Nanobody mutations against a thioesterase domain-containing protein

The target is a thioesterase domain-containing protein from Betaproteobacteria: MSGKPSKRALAQLLGRSRFMRAYGFQLVSADDDSCTISMPFRRALERPGGTVNGPALMAAADCAMWMAIKRHIGIEHDAVTAELNTAFLNAARRETVYCTARILKLGKRMIYGTAECHDRRGKLFTHHSVTYARI

The starting nanobody, numbered sequentially like the target: QVQLQESGGGLVQAGGSLRLSCAASGSPISLYMTTWYRQAPGKQREWVATMSRDGTGYYASSVEGRFTLSRDNAKNTVYLQMNSLKPEDTAVYYCNLFDPERSYWGQGTQVTVSS

Co-folded model of the target and the binder:
Amino acid sequence: MSGKPSKRALAQLLGRSRFMRAYGFQLVSADDDSCTISMPFRRALERPGGTVNGPALMAAADCAMWMAIKRHIGIEHDAVTAELNTAFLNAARRETVYCTARILKLGKRMIYGTAECHDRRGKLFTHHSVTYARI
Amino acid sequence: QVQLQESGGGLVQAGGSLRLSCAASGSPISLYMTTWYRQAPGKQREWVATMSRDGTGYYASSVEGRFTLSRDNAKNTVYLQMNSLKPEDTAVYYCNLFDPERSYWGQGTQVTVSS
Repeated sequence: MSGKPSKRALAQLLGRSRFMRAYGFQLVSADDDSCTISMPFRRALERPGGTVNGPALMAAADCAMWMAIKRHIGIEHDAVTAELNTAFLNAARRETVYCTARILKLGKRMIYGTAECHDRRGKLFTHHSVTYARI
Repeated sequence: QVQLQESGGGLVQAGGSLRLSCAASGSPISLYMTTWYRQAPGKQREWVATMSRDGTGYYASSVEGRFTLSRDNAKNTVYLQMNSLKPEDTAVYYCNLFDPERSYWGQGTQVTVSS
């Protein structure tokens, strides 16, 4: 009977979410314990020096985690970010960023996981720890 | 189907060293990002280190300078060399292999650092 939302259902949710449109997030994959999104390079996301700005990378991490959570608890249930911590490891330059989130603890009220922004080959731009609260 | 086996944990005195191994079968380990996590009693699982597919290592600030990743493609194994161990490093260490479409976990290996 009940199953986790399909990749198509998650992509539809992402596509209708107005707050994500400026970033161009697209769902790349979703499996039982992770979701990956992409964020194309856009000049609006560039900081001085020709790299993707830090807040955009943090937004990608938050979005990826949100998708992973919706995969687990269903699209009809909601949760909001309680904490996001970021380690900035390498610059992303004029390239598509991929962000993969993984749920590591699914509690009654609090959900904890990690997210990583990376290139196609796995070069790591950021690492995040992310906590959500169900509402 | 990919399977992972962690090994190399054990009991060691503070200041000592251990080398953890994450051995894969069923697929070349170099096709994946390899991440080590650890979980101490009563704490959430935390990131330790990640090796990209090209072999570059990235480290949490709590372990940078003490832990080093390496990979042996012929043995299909990623190693975590842990030097200058502290009691705070006591945890179960987990290896995760990951690409954007699939992920695999081992069962973990216990590291205990005594004072």

All structures and outcomes here are computed predictions, and none has been measured.

Trial 1. The binder's Phe98, in CDR3, packs against the target's Thr100 and Arg102. What does F98L do?

Prediction: Affinity is expected to stay about the same, so the starting design is kept. Leucine reaches the same residues, suggesting that an aromatic ring is dispensable here.

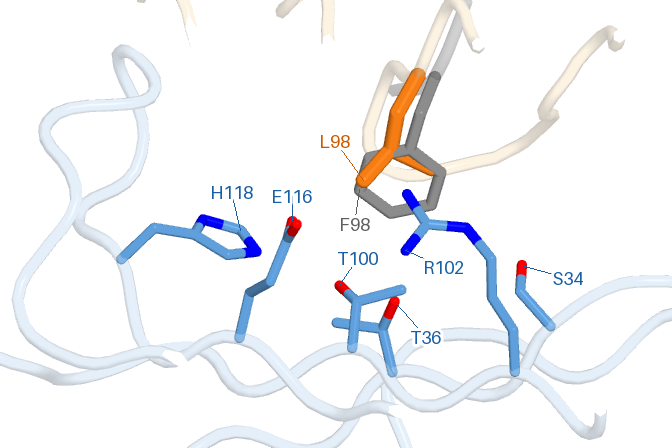
F98L near target Thr100 and Arg102, with the old side chain gray, the new one orange and target residues blue. Only one of the repeated predictions is pictured each time, with dashes for its possible hydrogen bonds; the description keeps to bonds found in a majority of the models.

Trial 2. The binder's Arg53, in CDR2, hydrogen-bonds to the backbone of target Arg120 and rests against Arg121. Binder Phe98 meets target Thr100 and Arg102, while the binder's own Arg102 grazes target Asp31. What follows from R53F, F98M and R102N?

Prediction: The set is expected to reduce affinity and is dropped. No reliable pose emerges, leaving the cause open.

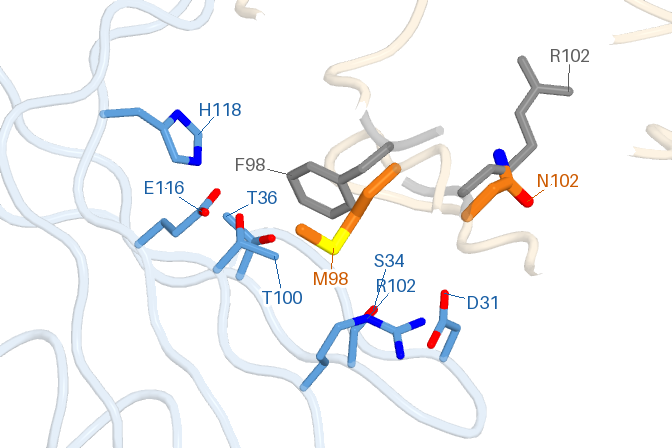
F98M and R102N near target Asp31, Thr100 and Arg102.

Trial 3. How does R53Y fare alone, replacing the arginine that contacts target Arg120 and Arg121?

Prediction: Little change in affinity is expected, and the starting design stays. Tyrosine lies against target Arg121 and Gly122, perhaps making up for the lost hydrogen bond.

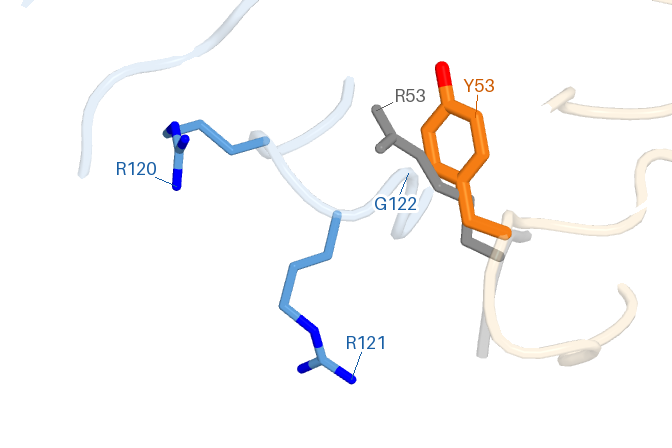
R53Y beside target Arg120, Arg121 and Gly122.

Trial 4. Binder Glu101, in CDR3, only brushes target Ser29 and Asp31. What happens with E101L?

Prediction: Leucine is expected to reduce affinity and is not kept. Its pose is uncertain, and glutamate's faint contacts do not explain the loss. This position may prefer a polar residue.

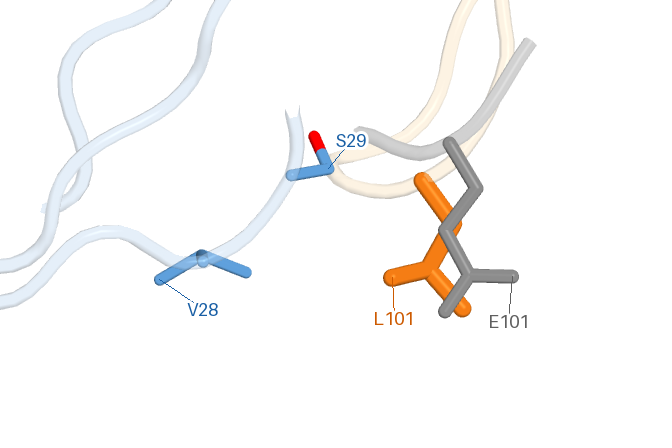
E101L near target Val28 and Ser29.

Trial 5. Binder Met33, in CDR1, sits against target His118 and Gly122. Binder Arg53 contacts target Arg120 and Arg121, and binder Ser103 skims target Asp31, Asp33 and Arg102. What about M33H, R53S and S103D?

Prediction: Reduced affinity is expected, with no dependable pose, so the starting design remains. An aspartate near target aspartates could be unfavorable, but it is not tested separately.

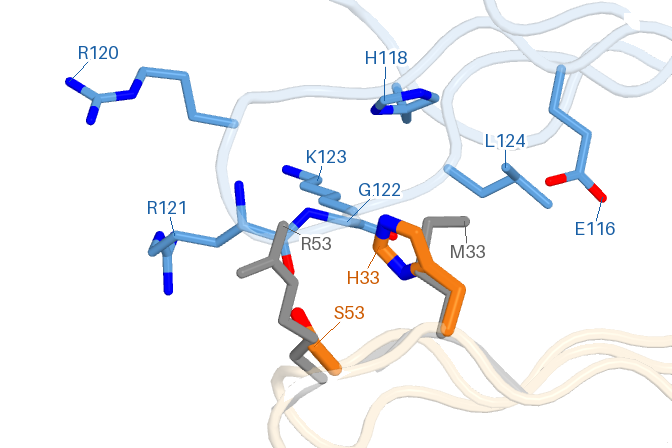
M33H and R53S laid onto the earlier pose, near target His118, Arg121 and Gly122.

Trial 6. Binder Thr50, in CDR2, hydrogen-bonds to target Glu116 and touches Leu124. Binder Arg53 meets target Arg120 and Arg121, while binder Ser103 hardly engages the target. What do T50S, R53L and S103T do?

Prediction: Together they are expected to enhance affinity, giving the best design so far. Ser50 keeps the bond to target Glu116, which binder Thr35 now also bonds. Leu53 packs against target Arg121, their backbones hydrogen-bonded, and Thr103 bonds to target Ser34. Removing a positive charge beside target arginines may help, though no mutation can be credited alone.

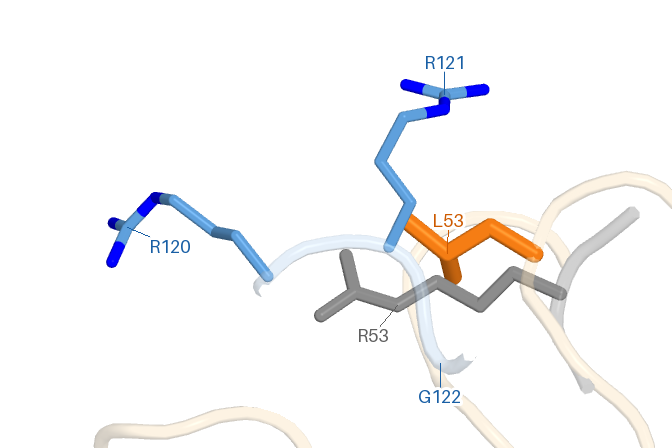
R53L beside target Arg120, Arg121 and Gly122.

Trial 7. Binder Ser50 bonds to target Glu116, binder Ser52 nestles against target Gly122, and binder Asn96 hydrogen-bonds to target Arg102. What results from S50T, S52G and N96F?

Prediction: The trio is expected to reduce affinity sharply and is discarded, with no trustworthy pose. Phenylalanine cannot reproduce asparagine's side-chain hydrogen bond, one possible cost.

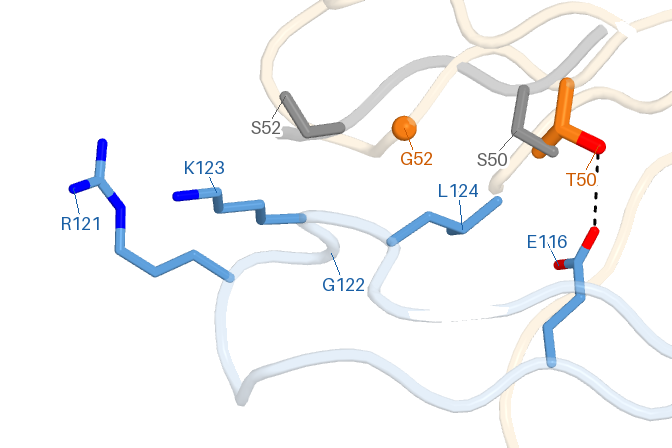
S50T and S52G near target Glu116, Gly122 and Leu124.

Trial 8. What if S52Y and N96I replace the binder residues touching target Gly122 and Arg102, respectively?

Prediction: A large reduction in affinity is expected, and the pair is dropped. The pose is unresolved, but tyrosine might crowd the target backbone, while isoleucine offers arginine no polar partner.

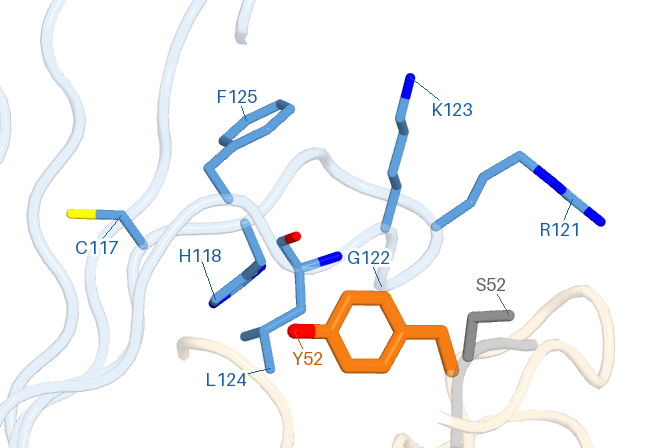
S52Y laid onto the earlier pose, near target Arg121, Gly122 and Lys123.

Trial 9. Binder Tyr58, in CDR2, lies against target Lys123 and Leu124. Binder Ser52 touches target Gly122, and binder Phe98 meets target Thr100, Arg102 and His118. How do S52N, Y58W and F98D fare?

Prediction: They are expected to reduce affinity greatly and are not retained. No convincing pose forms. Aspartate gives up a hydrophobic surface, though either other change could matter.

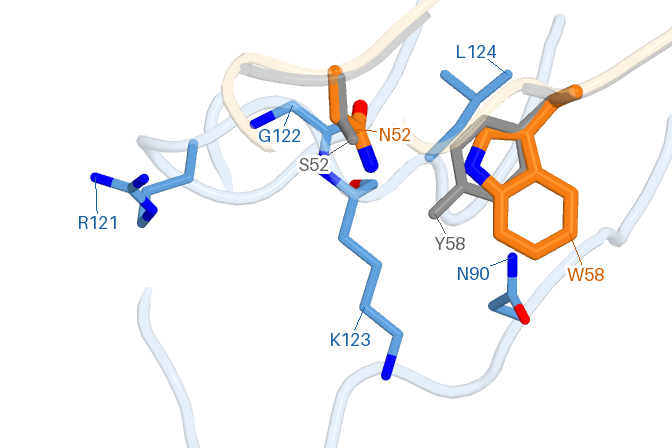
Y58W and S52N laid onto the earlier pose, near target Gly122, Lys123 and Leu124.

Trial 10. What does Y58D alone do, replacing the ring against target Lys123 and Leu124?

Prediction: Affinity is expected to fall steeply, so tyrosine stays. The variant has no reliable pose. A short, charged side chain probably cannot cover leucine and lysine's hydrocarbon stem as the ring does.

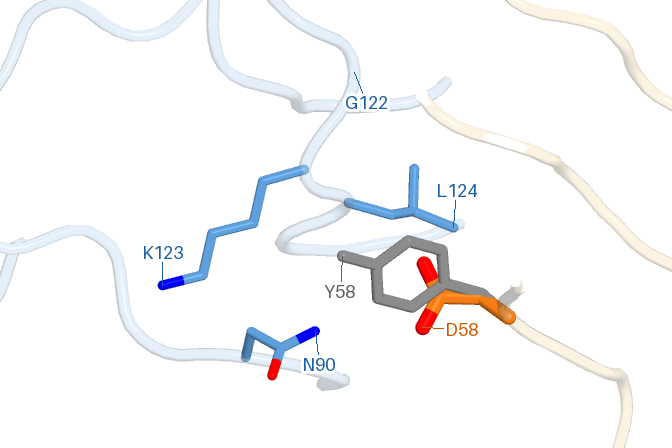
Y58D laid onto the earlier pose, near target Lys123 and Leu124.

Trial 11. Binder Ser52 and Tyr58 contact the target's Gly122 to Leu124 stretch, while binder Glu101 grazes target Val28 and Ser29. What follows from S52T, Y58V and E101F?

Prediction: Much lower affinity is expected, and the set is dropped without a settled pose. Trials 4 and 10 suggest that positions 101 and 58 could both contribute.

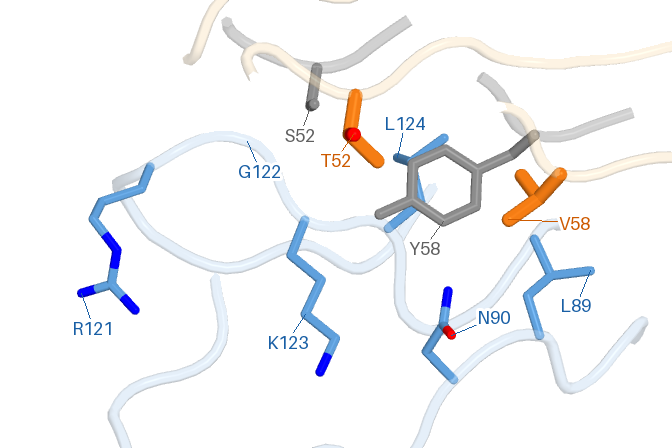
S52T and Y58V near target Gly122, Lys123 and Leu124.

Trial 12. Binder Met33 touches target His118, Arg121 and Gly122, binder Thr35 bonds to target Glu116, and binder Tyr58 covers target Lys123 and Leu124. What about M33I, T35F and Y58W?

Prediction: These are expected to reduce affinity substantially and are left behind. The pose is uncertain. Phe35 cannot supply threonine's hydroxyl bond, but its share of the loss is unknown.

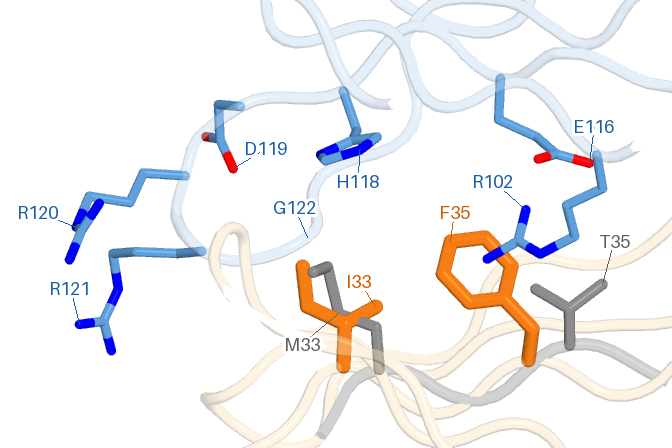
M33I and T35F near target Glu116, His118 and Gly122.

Trial 13. Binder Leu31, in CDR1, has no lasting target contact, and binder Ser50 hydrogen-bonds to target Glu116. What do L31S and S50K do?

Prediction: Enhanced affinity is expected, making this the best design so far. Ser31 also lacks steady contact. Lys50 forms a salt bridge with target Glu116, bonds to the backbone of Gly122 and packs against Leu124, while binder Thr35 loses its Glu116 bond. Lysine's charge and reach plausibly suit this site, although the two mutations are not separated.

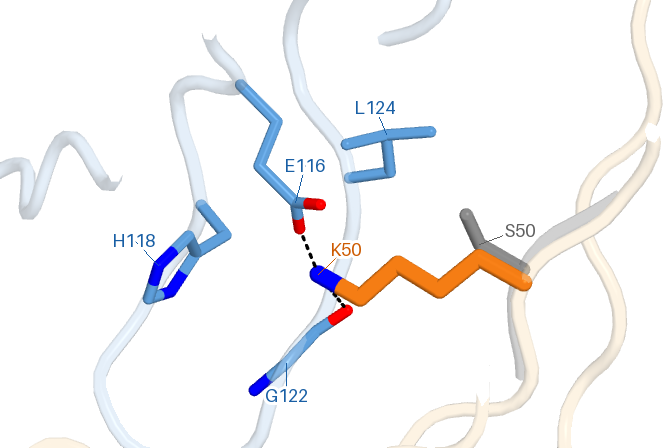
S50K among target Glu116, His118, Gly122 and Leu124.

Trial 14. Binder Leu53 contacts target Arg121, binder Phe98 meets target Thr100, Arg102 and Glu116, and binder Thr103 bonds through its backbone to target Asp31. What happens with L53I, F98L and T103V?

Prediction: Conservative as they look, they are expected to reduce affinity markedly and are dropped. No firm pose explains why. F98L is neutral in trial 1, but its surroundings have since changed.

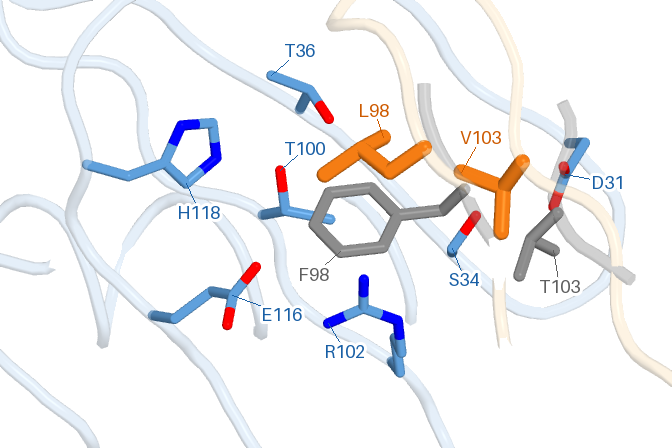
F98L and T103V near target Asp31, Thr100 and Arg102.

Trial 15. Binder Ser52, Leu53 and Tyr58 line the target loop from Arg121 to Leu124. What results from S52K, L53N and Y58G?

Prediction: A major loss of affinity is expected, so none is kept. With no credible pose, one can only infer that lost packing, or a lysine beside this positively charged loop, may hurt.

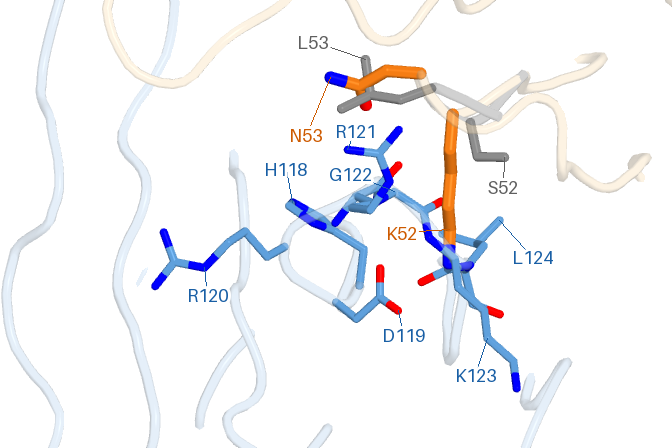
S52K and L53N laid onto the earlier pose, near target Arg121, Gly122 and Lys123.

Trial 16. Binder Tyr58 rests on target Lys123 and Leu124, and binder Asn96 bonds to target Arg102. How do Y58F and N96R fare?

Prediction: The pair is expected to reduce affinity strongly and is set aside, lacking a reliable pose. Two facing arginines could repel, though tyrosine's missing hydroxyl may also matter.

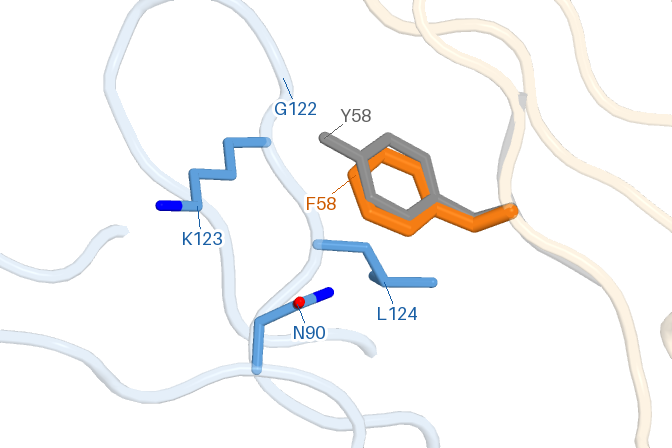
Y58F laid onto the earlier pose, near target Lys123 and Leu124.

Trial 17. Binder Met33 packs against target His118, Arg121 and Gly122. What does M33F do?

Prediction: Phenylalanine is expected to enhance affinity and is carried forward. It touches the same residues, probably fitting them better with its flat, rigid ring. Binder Thr103 gains a hydrogen bond to target Asp31, while binder Asn96 loses its bond to target Arg102.

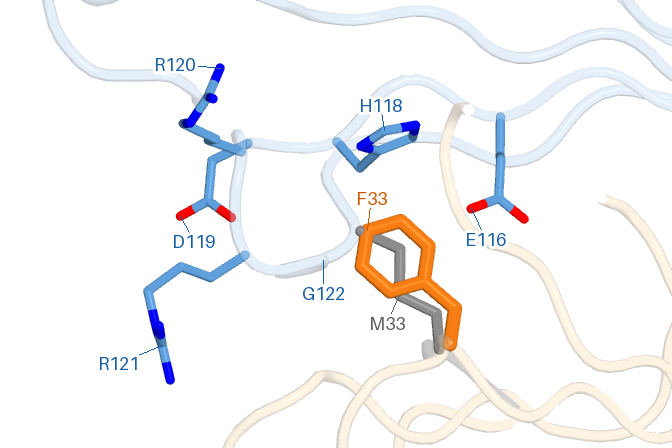
M33F beside target His118, Arg121 and Gly122.

The best design overall carries L31S, M33F, T50K, R53L and S103T: QVQLQESGGGLVQAGGSLRLSCAASGSPISSYFTTWYRQAPGKQREWVAKMSLDGTGYYASSVEGRFTLSRDNAKNTVYLQMNSLKPEDTAVYYCNLFDPERTYWGQGTQVTVSS

It is expected to enhance affinity greatly over the start, and its modelled interface is moderately confident.

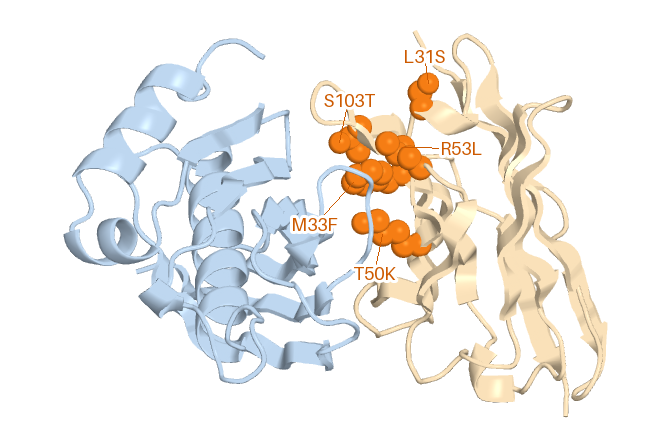
The final complex, with the target pale blue, the binder pale orange and side chains differing from the start as orange spheres.

The predictions favor a binder that covers the target from Glu116 to Leu124. The clearest preferences are phenylalanine at binder position 33, against target His118, and tyrosine over aspartate at 58, against target Lys123 and Leu124. Favored as parts of combinations are lysine at 50 for target Glu116, leucine at 53 for target Arg121 and threonine at 103 for target Asp31. Binder Phe98 supplies hydrophobic packing against target Thr100 and Arg102. The unmutated framework residues Tyr37, Gln44, Arg45, Trp47 and Trp105 complete the interface around target Leu104, Tyr112 and His127.

The predictions disfavor aspartate at binder position 58 and leucine at 101. Replacing the small Ser52 or the polar Asn96 also looks risky, although those positions only ever change alongside others.